User: The target is the bacterial DNA recombination protein RuvA, from a mine drainage metagenome.

Target sequence: MIGSLRGRIVSKAPPRVILEVSGVGYEIEMPLLSVTRLPPVGSETFLIIHDVVREEGTLLYGFIDETERVLFRLLLRVNGIGPKAALAVLSSLSVPEFVRIIRDRDAALLTRVPGIGKKTAERLVLELKDRIQDFSASDLAQPVSSRDQAVAGLIALGYRREEADRLLARLDPALPATDLIRESLKLAFGGQA

Starting minibinder: SREEEERIARAAVEIVFEYAHADPSVLSKFSKRGLRNVLREARKYFKPDDPRFREFVRLVRAQ

This is the structural model for those sequences.
Amino acid sequence: MIGSLRGRIVSKAPPRVILEVSGVGYEIEMPLLSVTRLPPVGSETFLIIHDVVREEGTLLYGFIDETERVLFRLLLRVNGIGPKAALAVLSSLSVPEFVRIIRDRDAALLTRVPGIGKKTAERLVLELKDRIQDFSASDLAQPVSSRDQAVAGLIALGYRREEADRLLARLDPALPATDLIRESLKLAFGGQA
Amino acid sequence: SREEEERIARAAVEIVFEYAHADPSVLSKFSKRGLRNVLREARKYFKPDDPRFREFVRLVRAQ
């Protein structure tokens, strides 16, 4: 059973990443949100792994941290949830967002995840409500957002915090930090956006 | 961390270089203090003989 891999990123073809470890290239499937948090191709990284051994070979699922893998494994225990659907959940929702949705019993919001219908969403809420207590406060901590990174970039250029906040308030917070900076500067220079 | 912050700061400077090269009039949107901050940040990541940095300095001096 492979629990983790440390190696060099050879390629990113989301949702797939190839990680080279001592000359062996491992093909790893990851949540789309998690792929965006990886360093560039050529950099070293450390991935938490869930493997599935099949007759034709081993399938590797990769995560940024243990918290993502714990949620992935919880999802797999729900009837009707396979690895594809579990990855879709983690590709659409952060762990804190998912925990909040289950806590609030908001099954309707879960149907927005590709491959999650109404019946499956209701089953997720029912079966996981008592299991989300397994996540600590530190497990639910938010990562540094693209917006926070973009604020830092604009401050480096000499913008005041409140000015940077005004520019960014008009932009999609899900954009990469460099795109947020680019669009913010376009707005500041004359509103070509 | 610090490496990530430096990467973002470098990218921000590169974007300013791109906009100023494409349309130098964007430099009038910066205060004098703002231009000094951009130059100070650029010196952290770009050698004086870097073509993009040299062009940016030339454009700023033309203001």
């Amino acid at each position: 059973m492979i629990g983790s891999l440390r190696g060099r990123i050879v390629s990113k073809a989301p949702p797939r990443v190839i990680l080279e470890v001592s000359g062996v290239g491992y093909e790893i499937e990851m949540p789309l949100l998690s792929v965006t948090r990886l360093p560039p191709v050529g950099s070293e990284t450390f991935l938490i792994i869930h493997d599935v051994v099949r007759e034709e070979g081993t399938l590797l699922y990769g995560f940024i941290d243990e918290t993502e893998r714990v949620l992935f494994r919880l999802l797999l225990r729900v009837n009707g949830i396979g690895p594809k659907a579990a990855l879709a959940v983690l590709s659409s929702l952060s762990v804190p967002e998912f925990v909040r949705i289950i806590r609030d019993r908001d099954a309707a919001l879960l149907t927005r995840v590709p491959g999650i219908g109404k019946k499956t969403a209701e089953r997720l809420v029912l079966e996981l409500k008592d299991r989300i207590q397994d996540f600590s406060a530190s497990d639910l901590a938010q990562p540094v957002s693209s917006r926070d990174q973009a604020v830092a970039g604009l401050i480096a250029l000499g913008y005041r915090r409140e000015e940077a906040d005004r520019l960014l308030a008009r932009l999609d917070p899900a954009l990469p930090a460099t795109d947020l900076i680019r669009e913010s500067l376009k707005l500041a220079f004359g509103g070509q956006a | 961390s610090r490496e990530e912050e430096e990467r973002i700061a470098r990218a921000a400077v590169e974007i300013v270089f791109e906009y100023a090269h494409a349309d130098p009039s964007v430099l009038s949107k910066f205060s004098k203090r703002g231009l000094r901050n951009v130059l100070r940040e650029a010196r952290k990541y770009f050698k004086p003989d870097d073509p993009r940095f040299r062009e940016f300095v030339r454009l700023v001096r033309a203001q």

All structures and binding outcomes here are computational estimates, and none has been measured. What does Ser28Arg do to the binder?

Reply: Ser28, in the binder's second helix, has no stable contact with RuvA. The mutant ranks about level with the starting design, which remains the reference. Arginine finds no lasting partner either, which probably explains why it matters so little.

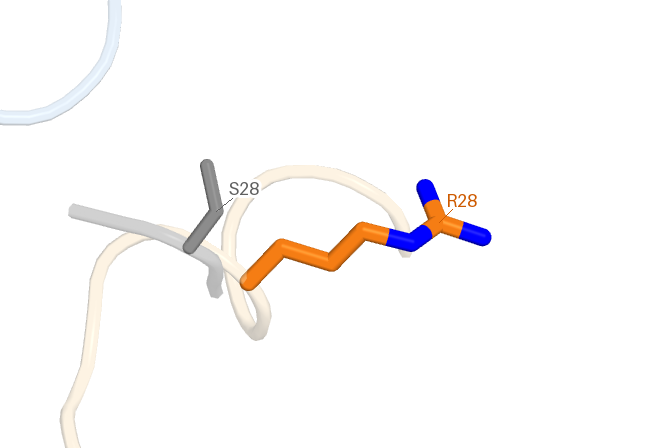
Ser28Arg is shown with the old side chain in gray and the new in orange; target residues, otherwise blue, are too distant to appear. Dashes in these pictures mark polar contacts in a single prediction; only those that persist from model to model count as bonds in the text.

User: What about Tyr19Trp in the first helix?

Reply: Tyr19 lies against the target's Arg182, Leu185, Lys186 and Phe189, and hydrogen-bonds to the Arg182 backbone. The mutant is predicted to bind far more weakly. Tryptophan keeps the other partners but loses Arg182 entirely, while the binder's Ile15 shifts from target Leu185 to Thr178. The larger ring may disturb how the helix sits.

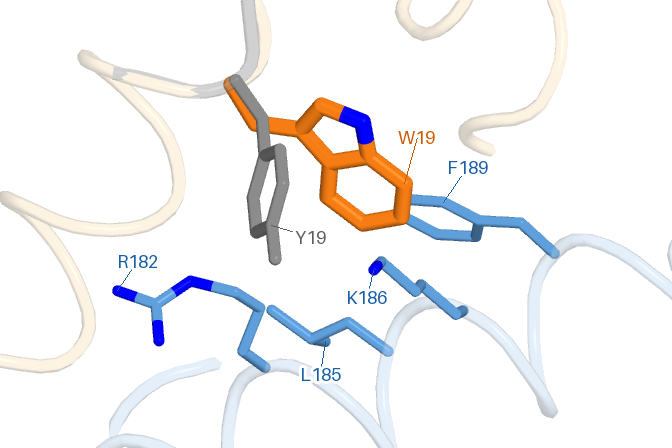
Tyr19Trp appears beside target Arg182, Leu185, Lys186 and Phe189, with the old binder overlaid on the new pose.

User: How does Val26Asp fare?

Reply: Val26, in the second helix, touches the target's Phe189. This mutant ranks lower. Aspartate still meets Phe189, and binder Lys29 gains a hydrogen bond to that residue's backbone, but Tyr19 loses target Lys186. A carboxylate is probably costly to shield from water against a nonpolar ring.

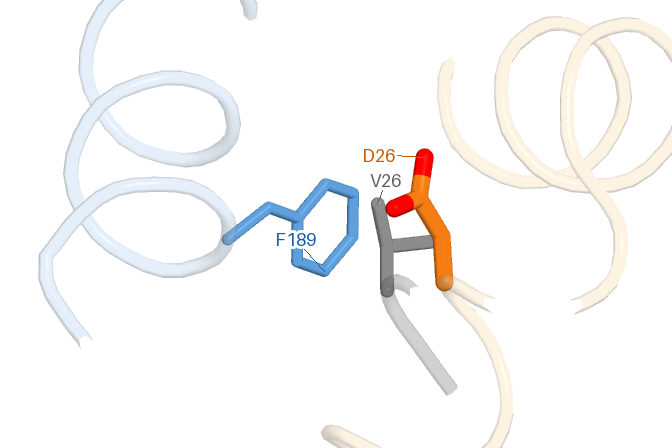
Val26Asp is shown with target Phe189.

User: And Lys29Arg?

Reply: Lys29, also in the second helix, rests against target Phe189. Predicted binding is essentially unchanged. Arginine keeps the contact and hydrogen-bonds to the Phe189 backbone, a bond that may do little more than replace one with water.

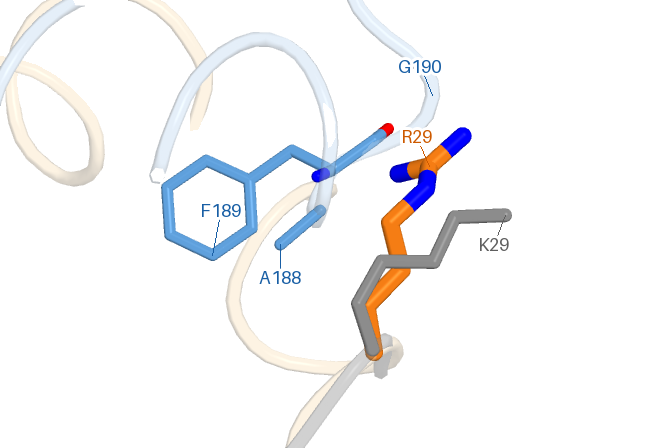
Lys29Arg is shown near target Ala188, Phe189 and Gly190.

User: What happens with Lys29Trp, Val38Ile and Glu41Leu together?

Reply: Lys29 touches target Phe189, while in the third helix Val38 grazes target Leu157 and Glu41 meets target Ala156. The combination ranks far lower. It has no reliably predicted placement on RuvA, so contacts cannot explain the drop, and no single substitution can be blamed.

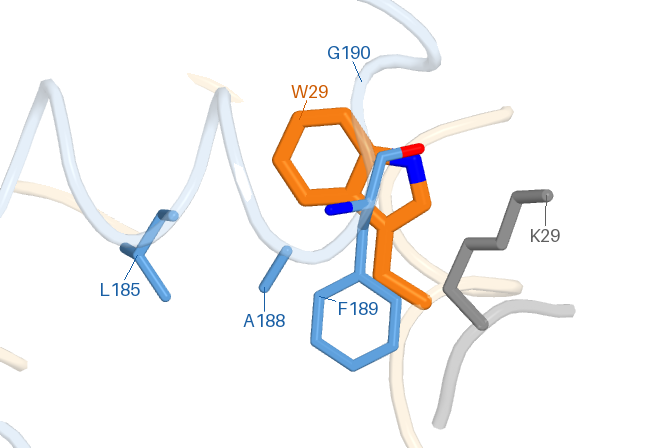
Lys29Trp is shown with target Leu185, Ala188, Phe189 and Gly190.

User: What does Tyr19Phe do?

Reply: It removes the hydroxyl from the tyrosine that bonds to the target's Arg182 backbone. The ranking hardly moves. Phenylalanine loses the hydrogen bond but still lies against target Arg182, Leu185, Lys186 and Phe189, suggesting that nonpolar fit matters more here than the bond.

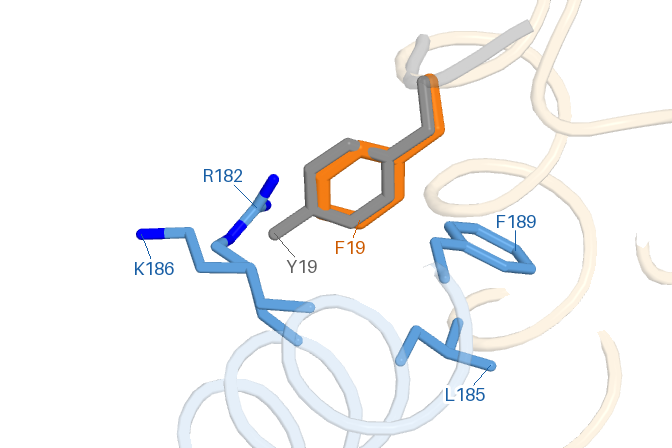
Tyr19Phe appears among target Arg182, Leu185, Lys186 and Phe189.

User: How about Ile15Ser, Glu18Leu and Arg33Lys?

Reply: In the first helix, Ile15 nestles against target Ile181, Arg182 and Leu185, and Glu18 forms a salt bridge with Arg182. Arg33, in the third helix, sits near the target's similarly charged Arg160. Predicted binding is much weaker, and no dependable pose emerges. Losing both a hydrophobic anchor and a charge pair is a plausible cause, though the substitutions are not separated.

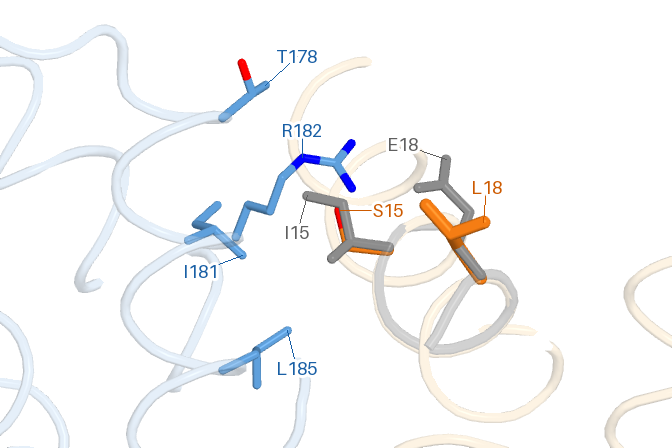
Ile15Ser and Glu18Leu are overlaid on the earlier design's pose, beside target Thr178, Ile181, Arg182 and Leu185.

User: And Val38Arg?

Reply: Val38 only brushes the target's Leu157. The mutant ranks far below the reference, although arginine makes a hydrogen bond to the Leu157 backbone. Fitting a long, charged side chain beside that leucine probably costs more than the bond returns.

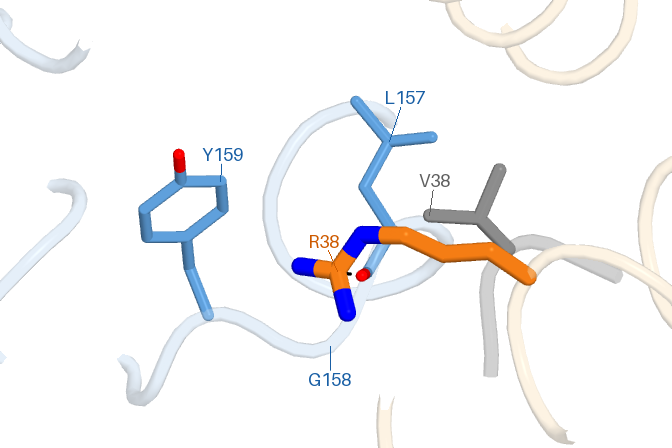
Val38Arg is shown with target Leu157, Gly158 and Tyr159.

User: What comes of Tyr19Met, Lys29Arg and Phe30Met?

Reply: All three original residues touch target Phe189, Phe30 from a loop, and Tyr19 also reaches target Arg182, Leu185 and Lys186. This mutant ranks about the same, so the starting design stays the reference. Met19 loses Arg182 but keeps the rest, Met30 retains Phe189, and Arg29 bonds to the Phe189 backbone. Binder Ile8 gains target Gly153 and Ile181, while Ile15 trades Leu185 for Thr178. Methionine seems an adequate nonpolar substitute for both rings, though gains and losses could be cancelling.

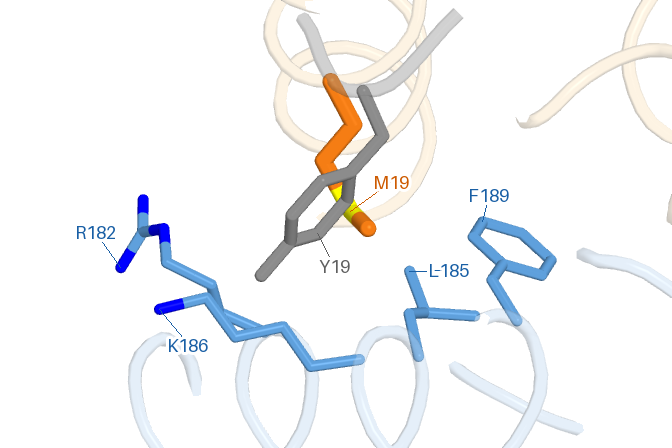
Tyr19Met is shown with target Arg182, Leu185, Lys186 and Phe189.

User: What about Ala11Arg, Val16His and Gly34Lys?

Reply: In the first helix, Ala11 skims target Thr178 and Val16 leans on target Leu157, which Gly34 grazes from the third helix. The mutant is expected to bind far more weakly, and its position on RuvA is uncertain. Larger polar side chains may crowd the interface, but their individual effects are unknown.

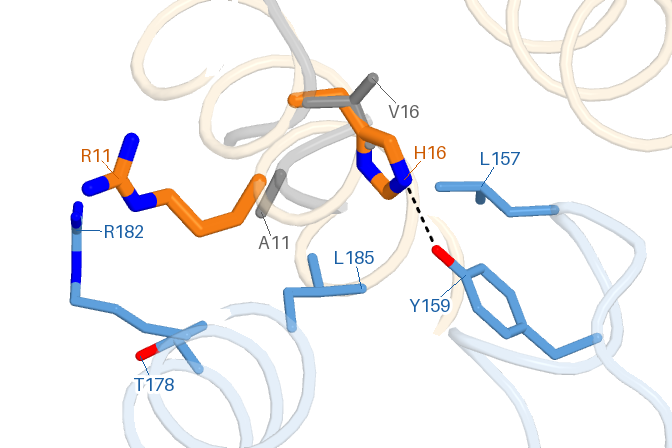
Val16His and Ala11Arg appear with target Leu157, Tyr159, Thr178, Arg182 and Leu185.

User: How does Val16Ile compare?

Reply: It adds a carbon to the side chain facing target Leu157. The mutant ranks lower. Isoleucine keeps Leu157 and also reaches target Leu185 and Phe189, while binder Tyr19 loses target Lys186. The contacts give no clear explanation, but valine may already fill the available space.

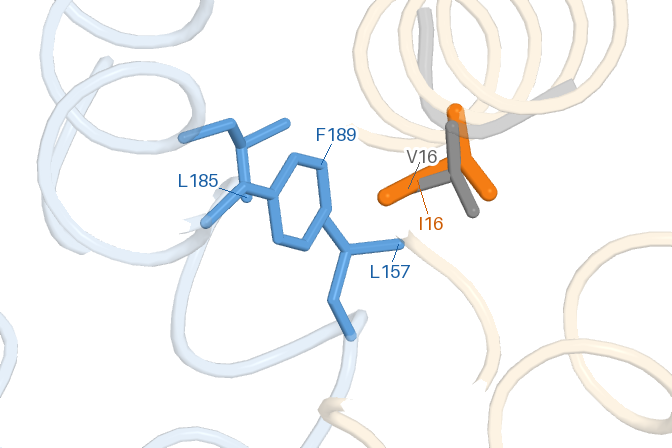
Val16Ile is shown beside target Leu157, Leu185 and Phe189.

User: And Gly34Gln?

Reply: Gly34 makes only glancing contact with target Leu157. This mutant is predicted to bind more tightly and becomes the reference. Glutamine settles against target Gly158, and binder Phe30 gains target Tyr159, although Tyr19 loses Lys186. The side chain probably fills space beside this target loop, and replacing glycine may also steady the binder's helix.

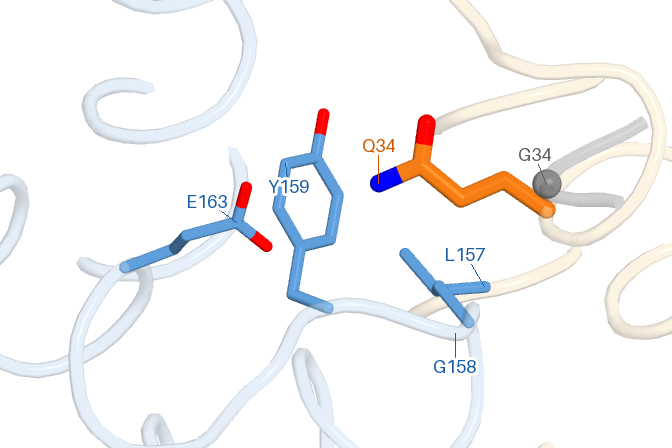
Gly34Gln is shown with target Leu157, Gly158, Tyr159 and Glu163.

User: With Gln34 in place, what do Asp23Asn, Lys29Tyr and Glu41Asn do?

Reply: Asp23, in a binder loop, has no regular target partner; Lys29 touches target Phe189, and Glu41 target Ala156. The ranking is much the same, so none is kept. Asn23 and Tyr29 hydrogen-bond to target Gln192, and Asn41 to the Ala156 backbone. Gln192 lies near the target chain's end, where flexibility may make such bonds worth little.

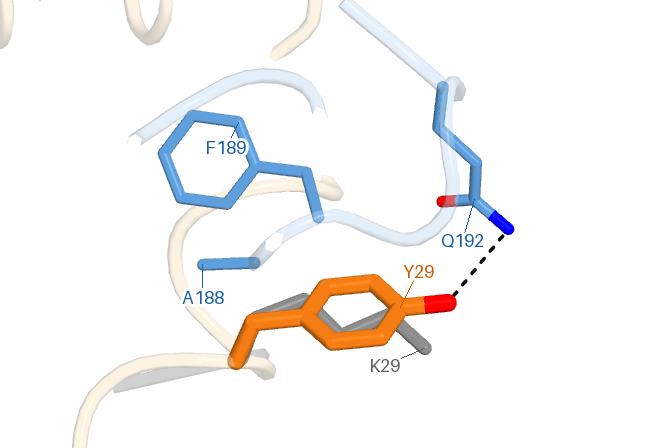
Lys29Tyr appears with target Ala188, Phe189 and Gln192, with the old binder superimposed on the new pose.

User: What about Tyr45Leu?

Reply: Tyr45, in the third helix, makes no persistent contact with RuvA. The mutant ranks alongside the reference. Leucine makes none either, so this position probably lies outside the interface. Binder Phe30 loses target Tyr159 at no apparent cost.

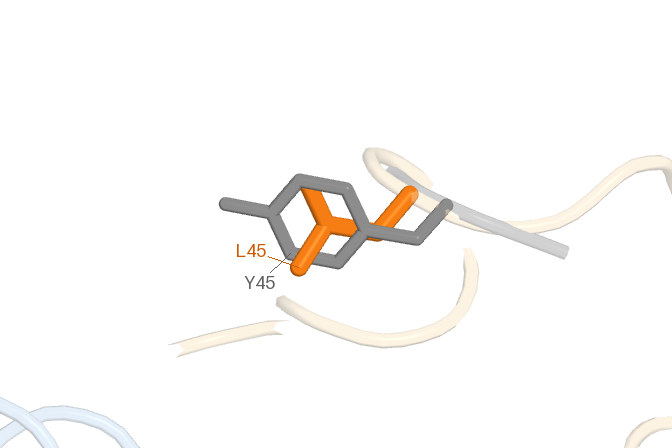
Tyr45Leu is shown with no target residue near enough to draw.

User: What does Lys29Tyr do alone?

Reply: It replaces the lysine lying against target Phe189. Predicted binding stays about level. Tyrosine preserves the contact and bonds to the Phe189 backbone, as arginine does, again suggesting that this bond adds little.

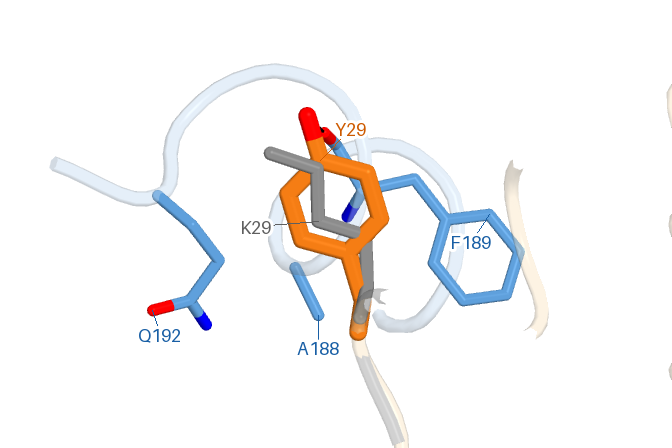
Lys29Tyr is shown beside target Ala188, Phe189 and Gln192.

User: How do Tyr19Met, Asn37Ala and Glu41Asn fare?

Reply: In the reference, Tyr19 contacts target Arg182, Leu185 and Phe189, while Asn37 and Glu41, in the third helix, meet target Gly158 and Ala156 respectively. The mutant ranks higher, and all three substitutions join Gln34 in the new reference. Met19 keeps tyrosine's partners without its hydrogen bond, Ala37 lightly touches target Ala156 through Gly158, and Asn41 bonds to the Ala156 backbone. Binder Ile8 gains target Gly153 and Ile181, and Ile15 moves from Leu185 to Thr178.

The helices may seat better together. Met19 and Asn41 each appear in earlier neutral combinations, which makes Ala37 a candidate for the gain, but no mutant isolates it.

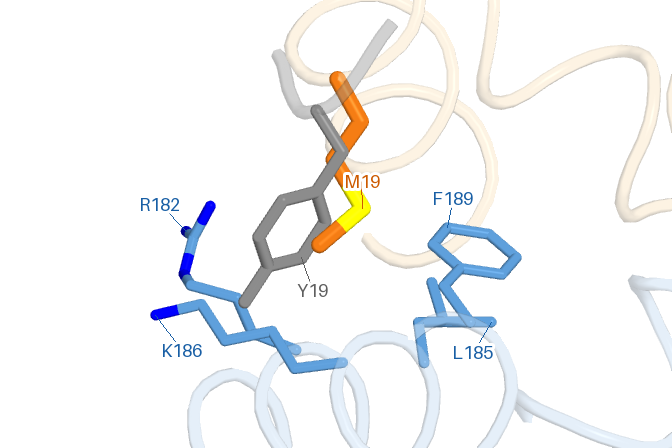
Tyr19Met appears against target Arg182, Leu185, Lys186 and Phe189.

User: What about Lys29Tyr, Lys44Arg and Val57Ile?

Reply: Lys29 touches target Phe189, whereas Lys44 in the third helix and Val57 in the fourth have no consistent target contact. There is no appreciable change in rank, and the reference stands. Tyr29 stays against Phe189 and the other two gain no partner, so the interface is probably little altered.

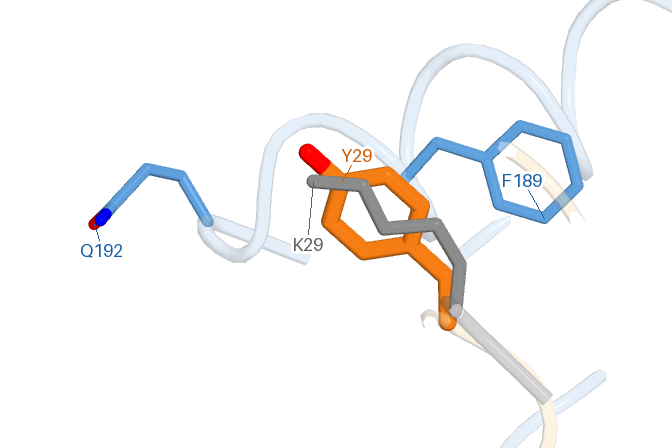
Lys29Tyr is shown with target Phe189 and Gln192.

User: And Phe30Met?

Reply: Phe30 meets target Phe189 from the loop after the binder's second helix. The mutant is predicted to bind about as tightly as the reference and is not carried forward. Methionine holds the same contact, suggesting that a nonpolar side chain suffices without a ring.

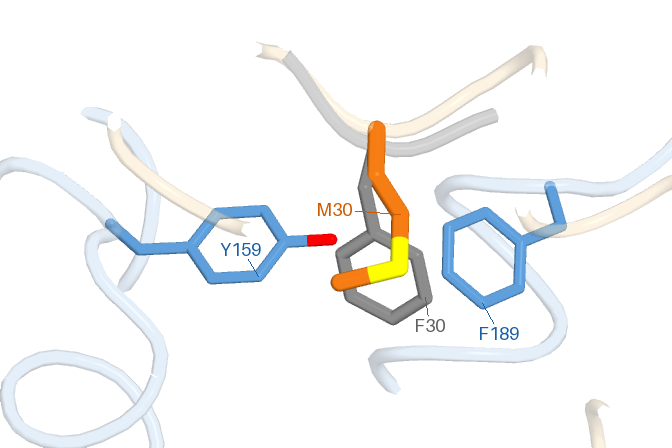
Phe30Met is shown with target Tyr159 and Phe189.

User: Which design ranks highest overall?

Reply: The one carrying Tyr19Met, Gly34Gln, Asn37Ala and Glu41Asn, which ranks above the start and has a confidently predicted interface.

Its sequence: SREEEERIARAAVEIVFEMAHADPSVLSKFSKRQLRAVLRNARKYFKPDDPRFREFVRLVRAQ

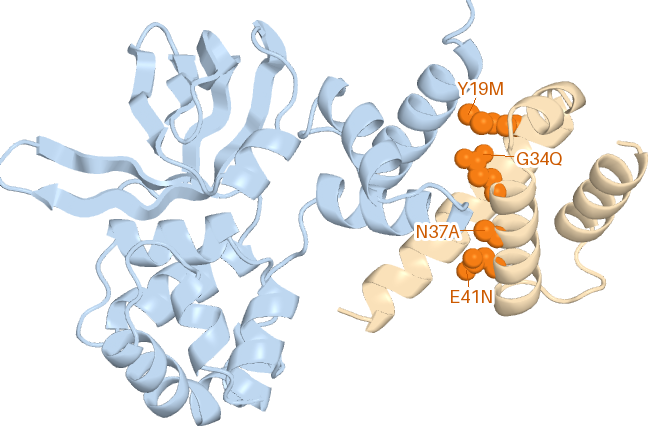
The whole final complex shows the target in pale blue and the binder in pale orange, with side chains that differ from the start as orange spheres.

User: What does this target want from a binder?

Reply: The predictions favor a closely fitted nonpolar face on the first helix. Binder Ile8, Ala12, Ile15 and Val16 cover the target surface around Gly153, Leu157 and Ile181, with Glu18 pairing with target Arg182 alongside, though only Val16 among these is varied alone. Position 19 accepts tyrosine, phenylalanine or methionine against target Leu185 and Phe189. Around Phe189, valine suits binder position 26 and phenylalanine or methionine suits 30, while 29 tolerates lysine, arginine or tyrosine.

Along the target's Ala156 to Tyr159 stretch, the predictions favor glutamine at binder position 34 and a small hydrophobic residue at 38, with Ala37 and Asn41 supported only in combination with Met19. In the final model, binder Arg33 also bonds to the target's Gly158 backbone and forms a salt bridge with its Glu163.

They disfavor extra bulk at 16, tryptophan at 19, aspartate at 26 and arginine at 38, and suggest caution about giving up Ile15 and Glu18 together. An added hydrogen bond or contact does not by itself mean tighter predicted binding; the side chain's size and polarity also need to suit the site.